Target, a histidine kinase from Chloroflexota: MTEVQEASVLVVEDNMDNMFVVVELLHHEVGVYFVDSTVTGYELFKMLDNKPNLTPHLILLDIQIPGEDGYTVLKRIRQHPRLTTTRVVAITANVMPQDVERATQAGFDGFIGKPINFERFPEQIKRILQGEAIWEAQ

Starting design, a 67-residue minibinder: MKEYREELERLAENGGDPAEQRRLFDYYYARRRRAKSREERREALRIAIEIVFLGAEIRAAREAAAQ

Backbone model:
Amino acid sequence: MTEVQEASVLVVEDNMDNMFVVVELLHHEVGVYFVDSTVTGYELFKMLDNKPNLTPHLILLDIQIPGEDGYTVLKRIRQHPRLTTTRVVAITANVMPQDVERATQAGFDGFIGKPINFERFPEQIKRILQGEAIWEAQ
Amino acid sequence: MKEYREELERLAENGGDPAEQRRLFDYYYARRRRAKSREERREALRIAIEIVFLGAEIRAAREAAAQ
């Protein structure tokens, strides 16, 4: 059994097309078996409350969800007692150097730009699960 | 699967018609299950995903132009 197949990844994304793509790539190109998905940071915390054994290794957080500050969500994630070792990677279409710098200073473990690149995304996730920080606009 | 380029061009010409997008997606996504190799399965999935992104992009562009 590979490390990837034991990994638990949680995806926070409100756009159903993006959600579909990310989940399909995680399952079929990366090989992650345990994928959970939700549409907002608010729903993320409800999901954690409803699933007391859910302890994701990685959260992919879309920081451009309307009506929700992704940096505030990150701060709440860092304060959650079950998520102390969870890596949190930002997904965003805003990929200017200042956006990357802000994400780094806020304490994200990595940064992946949208649109999700079919060829690069699986490799990016595998590197993240191995402990590497990914700071790639694409 | 080179024939898919012509189908994507047709999707663009019809303005990203959701019914046409769904039909094209279903065709390539189903081929993923019938693929005889990992490479064929991966290519079919790549094409299905490309159809999703292209349709959304075309509709977004048409909505912007209509305003």

The site on the target combined helical residues (Asp17, Asn18, Phe20, Val21, Glu24, Leu25, His28 and Glu29) with loop residues (Pro115, Ile116, Phe118 and Glu119). All structures and effects on binding were computed by a prediction model, not measured. Mutated residues below belong to the binder, and the residues they touched to the target. The starting sequence, the first working design, could not be docked with confidence.

Trial 1 changed alanine 48 to leucine in helix 3, where the alanine had no assignable contacts. The mutation was predicted to render the binder far stickier, and it entered the working design. Leu48 only grazed target Phe20 and Val21, too little to explain the gain; it may have steadied the binder's helices beside these hydrophobic residues.

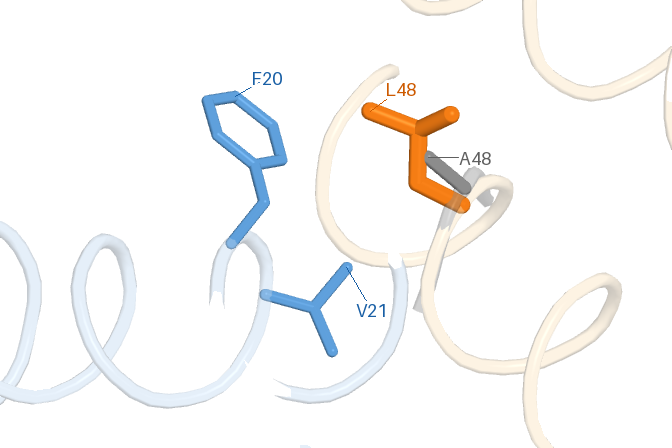
Alanine 48 (gray, old binder laid onto the new pose) to leucine (orange), with target Phe20 and Val21 (blue). These views use one predicted model apiece and draw its polar contacts as dashes; a bond that most other predictions lack is treated as absent in the text.

Trial 2 changed tyrosine 29 to phenylalanine and arginine 32 to leucine in helix 2, and arginine 46 to histidine in helix 3. Tyr29 had rested on Phe20 and Arg46 on Phe118, while salt bridges joined Arg32 to Glu24 and Arg46 to Glu119. The variant was expected to bind less readily and was dropped. Phe29 and Leu32 met Phe20 and His46 met Phe118, but both bridges vanished, a possible cost on this acidic surface.

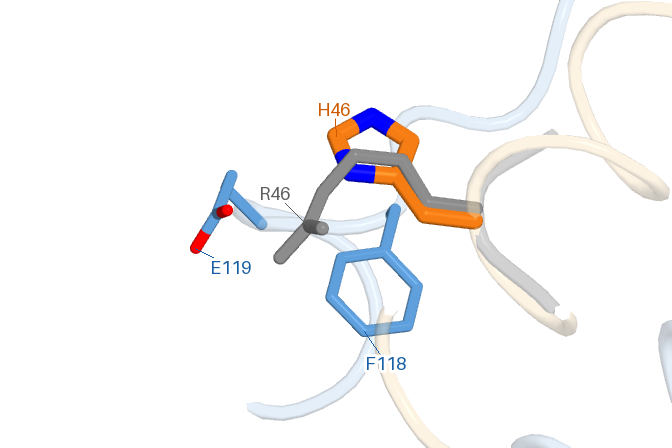
Arginine 46 to histidine, with target Phe118 and Glu119.

Trial 3 changed tyrosine 29 to leucine and, in helix 3, isoleucine 49 to valine, glutamate 50 to leucine and phenylalanine 53 to alanine. Tyr29 had touched Phe20; Ile49, Val21, Leu25 and Phe118; and Phe53, Lys114, Pro115 and Ile116. Glu50 had no lasting partner. Predicted affinity moved upward, and all four were kept. Ala53 touched only Pro115, while the other three positions' contacts were unchanged. Binder Phe25 gained Val21, and Arg46 lost its bridge to Glu119. Smaller side chains perhaps let the helices settle closer.

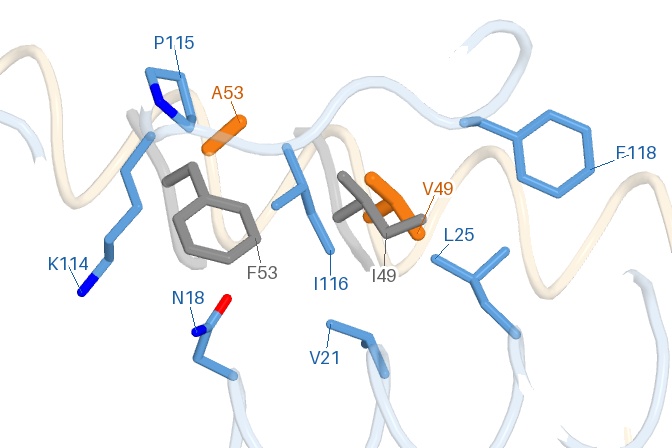
Isoleucine 49 to valine and phenylalanine 53 to alanine, with target Val21, Leu25, Pro115 and Phe118.

Trial 4 changed leucine 48, at the fringe of Phe20 and Val21, to lysine. The model reported greatly impaired binding, so leucine stayed. Lys48 formed a salt bridge with Glu24, which apparently could not make up for losing a hydrophobic side chain here.

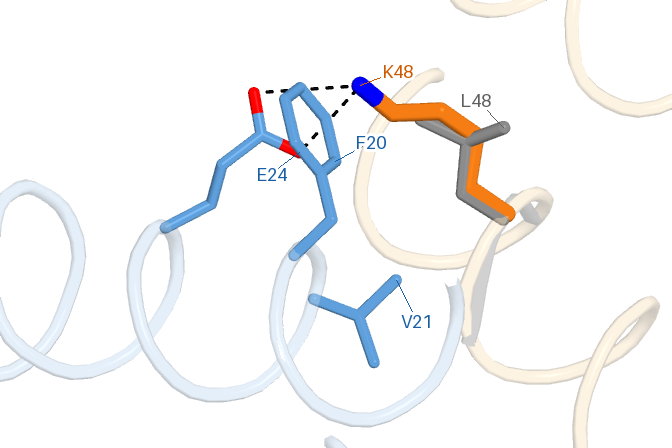
Leucine 48 to lysine, with target Phe20, Val21 and Glu24.

Trial 5 changed arginine 22 and phenylalanine 25 to tyrosine in helix 2, and leucine 45 to alanine and leucine 48 to tyrosine in helix 3. Arg22 had paired with Asp17, and Phe25 had covered Asp17, Phe20 and Val21. Leu45 had lain against Glu24, Leu25 and Phe118, with Leu48 skimming Phe20 and Val21. The mutations severely compromised computed affinity and were discarded. No reliable pose remained, plausibly because a salt bridge and hydrophobic packing were disturbed together.

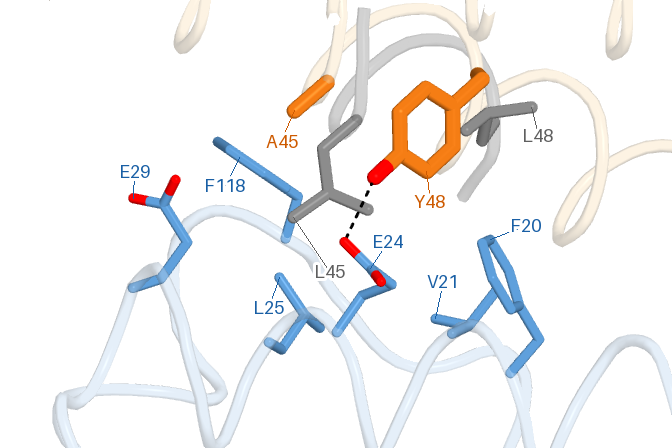
Leucine 45 to alanine and leucine 48 to tyrosine, with target Phe20, Val21, Leu25 and Phe118.

Trial 6 changed phenylalanine 25 to leucine, arginine 42 to phenylalanine and leucine 45 to tyrosine. Arg42, in helix 3, had bridged to Glu29 and leaned on Phe118; the others sat as just described. The modelled binder became far less sticky and was set aside. Its placement was uncertain; two new aromatic rings may have crowded Phe118.

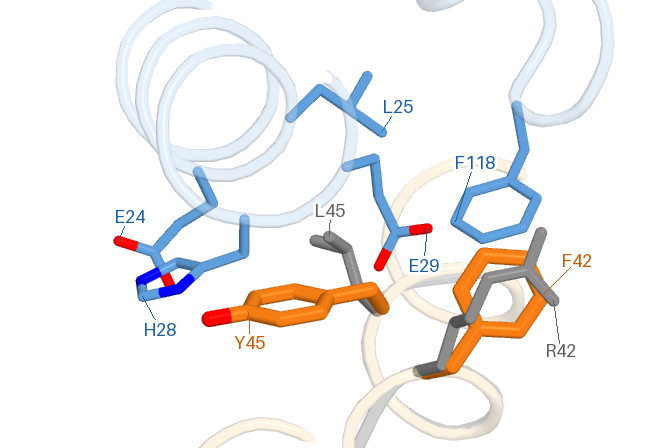
Leucine 45 to tyrosine and arginine 42 to phenylalanine, laid onto the earlier pose, with target Leu25, Glu29 and Phe118.

Trial 7 changed alanine 53, which touched Pro115, to methionine. The binder was predicted to bind less readily, so alanine stayed. Met53 still reached only Pro115, suggesting that extra bulk fitted poorly against this target loop.

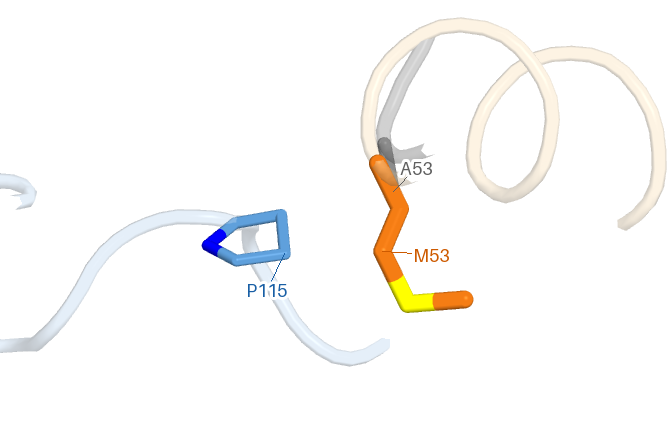
Alanine 53 to methionine, with target Pro115.

Trial 8 changed arginine 38, a helix 3 residue brushing His28, to tyrosine. Predicted affinity hardly moved, and the working design stood. Tyr38 brushed Glu29 instead, as might suit a peripheral position that contributed little.

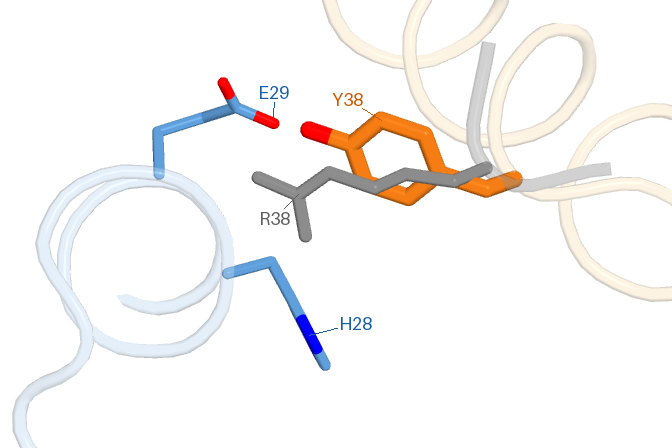
Arginine 38 to tyrosine, with target His28 and Glu29.

Trial 9 changed leucine 45, seated against Glu24, Leu25 and Phe118, to glycine. The model returned severely impaired binding, and leucine was retained. The variant had no dependable pose. Glycine probably left the hydrophobic patch uncovered and may also have loosened helix 3.

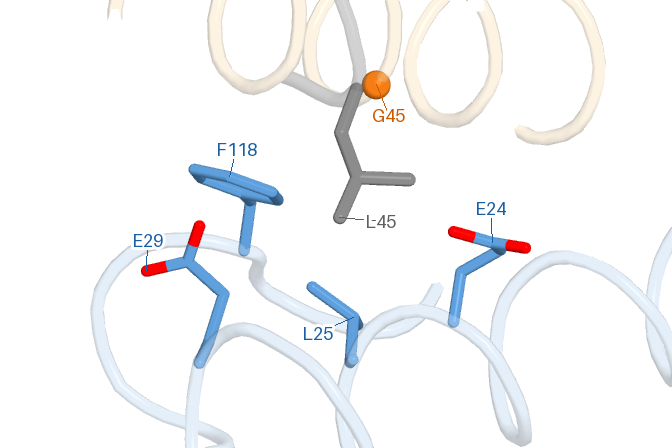
Leucine 45 to glycine, with target Glu24, Leu25 and Phe118.

Trial 10 changed arginine 32 to proline and leucines 45 and 48 to isoleucine. These had supplied the Glu24 bridge, the packing around Leu25 and a light touch on Phe20 and Val21, respectively. The mutations heavily compromised predicted affinity and were dropped. Pro32 had no stable partner, Ile45 met His28 and Phe118, and Ile48 met Phe20. Binder Phe25 lost Val21, and binder Val52 lost Asn18. Proline and beta-branched isoleucine suit helices less well than the residues they replaced and may have distorted the binding face.

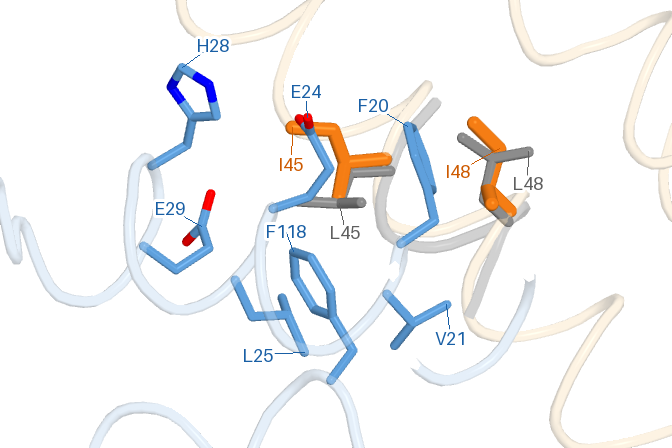
Leucines 45 and 48 to isoleucine, with target Phe20, Leu25, His28 and Phe118.

Trial 11 changed arginine 46, which lay against Phe118, to serine. The modelled binder was about as sticky as before, and arginine stayed. Ser46 still touched Phe118, although binder Val49 lost Leu25. A long, charged side chain seemed dispensable here.

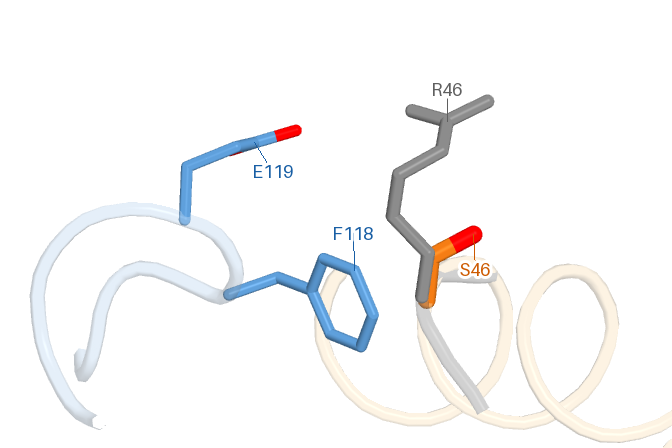
Arginine 46 to serine, with target Phe118 and Glu119.

Trial 12 changed arginine 38 to serine, leucine 48 to phenylalanine, valine 49 to alanine and alanine 53 to asparagine. The first two had made only glancing contacts; Val49 had spanned Val21, Leu25 and Phe118, and Ala53 had touched Pro115. The variant was expected to bind far less readily and was discarded. Phe48 pressed on Asp17, Phe20 and Val21, Asn53 hydrogen-bonded to the Ile116 backbone, and binder Arg42 gained a bridge to Glu119. However, Ala49 kept only Val21, binder Phe25 lost Val21, and binder Glu57 lost Pro115. The lost packing may have outweighed the additions.

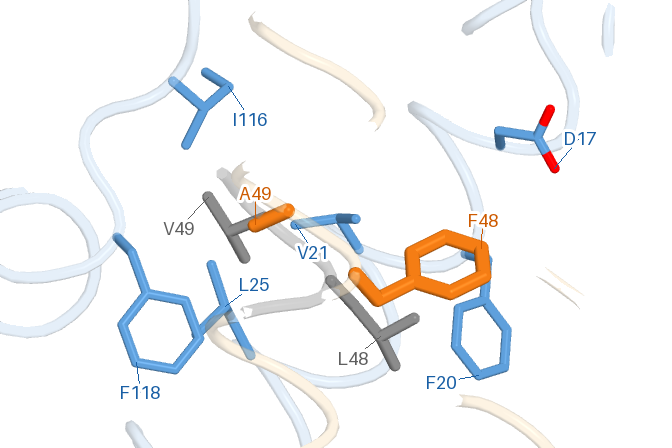
Valine 49 to alanine and leucine 48 to phenylalanine, with target Phe20, Val21, Leu25 and Phe118.

Trial 13 changed arginine 42 to asparagine, leucine 45 to histidine and glutamate 57 to methionine, all in helix 3. Their partners had included Glu29, Leu25 and Pro115, respectively. Computed affinity moved sharply downward, and none was kept. The binder could not be placed reliably, possibly because polar histidine suited the hydrophobic patch poorly and asparagine could not form the Glu29 salt bridge.

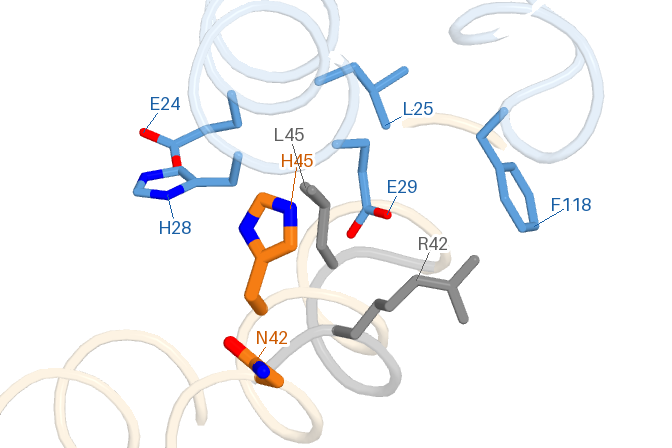
Leucine 45 to histidine and arginine 42 to asparagine, with target Leu25, Glu29 and Phe118.

Trial 14 changed glutamate 3 to glycine, arginine 32 to tyrosine and valine 52 to leucine. Glu3, in a loop, had no regular partner; Arg32 had bridged to Glu24; and Val52, in helix 3, had touched Asp17, Asn18 and Val21. The model indicated improved binding, and all three joined the working design. Tyr32 lay against Phe20 and Glu24 and hydrogen-bonded to the latter. Leu52 kept Asp17 and Val21, Gly3 remained unengaged, and binder Val49 lost Leu25. Tyrosine plausibly served both an aromatic and an acidic neighbor, though its share was not isolated.

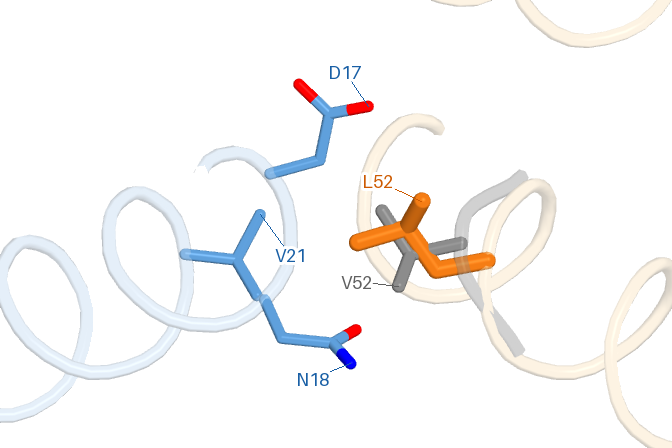
Valine 52 to leucine, with target Asp17, Asn18 and Val21.

Trial 15 changed phenylalanine 25 to tryptophan, leucine 29 to glutamine, arginine 42 to glutamate and leucine 52 to aspartate. Phe25 and Leu52 had shared Asp17 and Val21, Leu29 had touched Phe20, and Arg42 had engaged Glu29 and Phe118. The mutations compromised predicted affinity and were dropped. Trp25 added Phe20, Gln29 kept it, and binder Arg46 regained Glu119. But Glu42 sat beside like-charged Glu29 and Asp52 touched only Asn18, so repulsion and lost hydrophobic contact were likely costs.

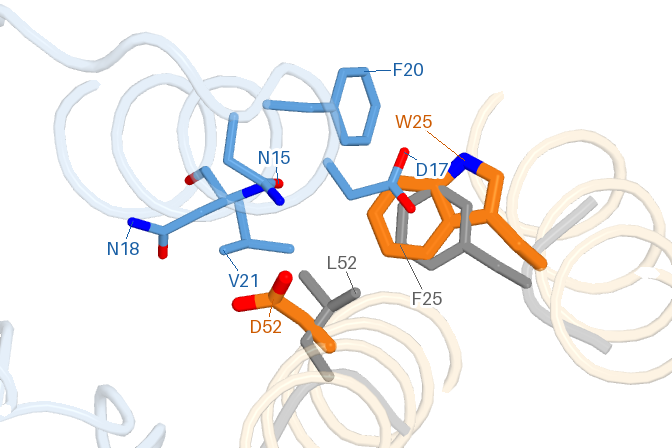
Leucine 52 to aspartate and phenylalanine 25 to tryptophan, with target Asp17, Asn18, Phe20 and Val21.

Trial 16 changed glutamate 6, a helix 1 residue without a target partner, to arginine. The binder was predicted to be hardly more or less sticky, and glutamate stayed. Arg6 also found no partner, presumably lying too far away for its charge to matter.

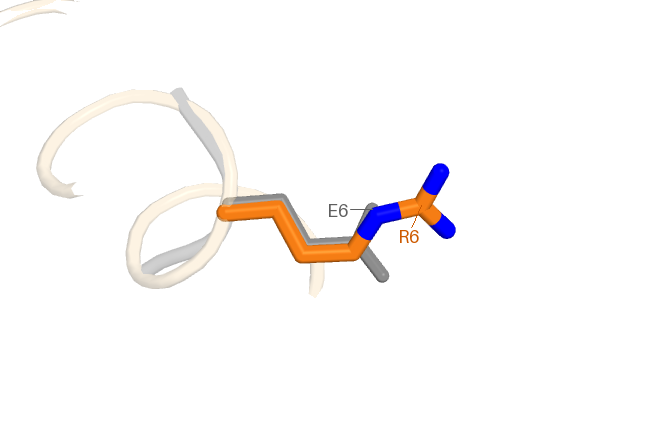
Glutamate 6 to arginine, with no target residue near enough to draw.

Trial 17 changed leucine 29 to methionine, arginine 46 to proline, leucine 52 to phenylalanine and glutamate 57 to leucine. In order, these had touched Phe20, Phe118, Asp17 with Val21, and Pro115. The variant was expected to bind far less readily and was discarded. No trustworthy pose emerged. Proline may have disrupted helix 3 where serine had been tolerated, though the other mutations could have contributed.

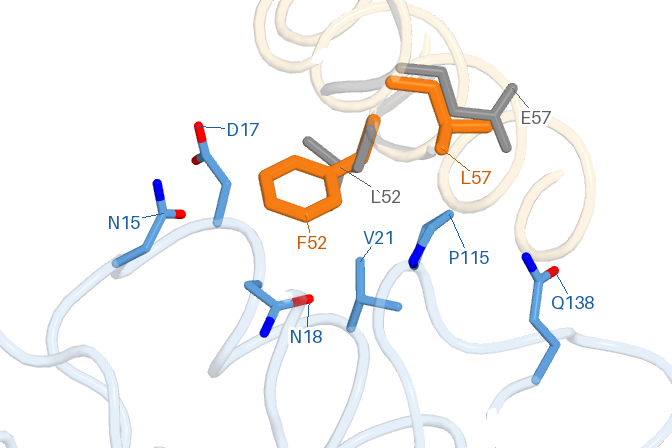
Leucine 52 to phenylalanine and glutamate 57 to leucine, with target Asp17, Val21 and Pro115.

The best design overall came from trial 14 and was predicted to bind far better than the start, with a confidently modelled interface. It carried Gly3, Leu29, Tyr32, Leu48, Val49, Leu50, Leu52 and Ala53.

Final design: MKGYREELERLAENGGDPAEQRRLFDYYLARYRRAKSREERREALRILVLILALGAEIRAAREAAAQ

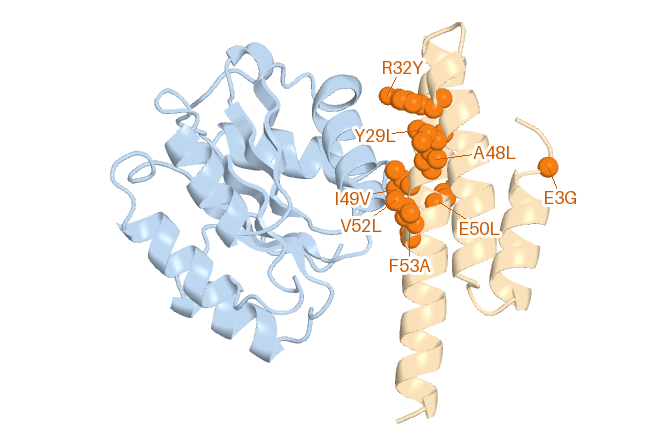
The final complex, with the target pale blue, the binder pale orange and the mutated side chains as orange spheres.

The predictions favored a hydrophobic face on binder helices 2 and 3, covering target Phe20, Val21, Leu25 and Phe118. Single mutations supported leucine at binder positions 45 and 48, and small alanine at 53 against Pro115. Evidence from combined mutations was less direct, but favored aromatic Phe25, aliphatic Leu29, Val49 and Leu52, and a Tyr32 able both to pack and to hydrogen-bond with target Glu24. Around this face, binder Arg22 and Arg42 supplied positive charges for target Asp17 and Glu29, while positions 6, 38 and 46 each tolerated a substitution. The predictions disfavored removing the side chain at 45, lysine at 48 and bulk at 53, and, less certainly, acidic residues at 42 or 52 and proline within either binding helix.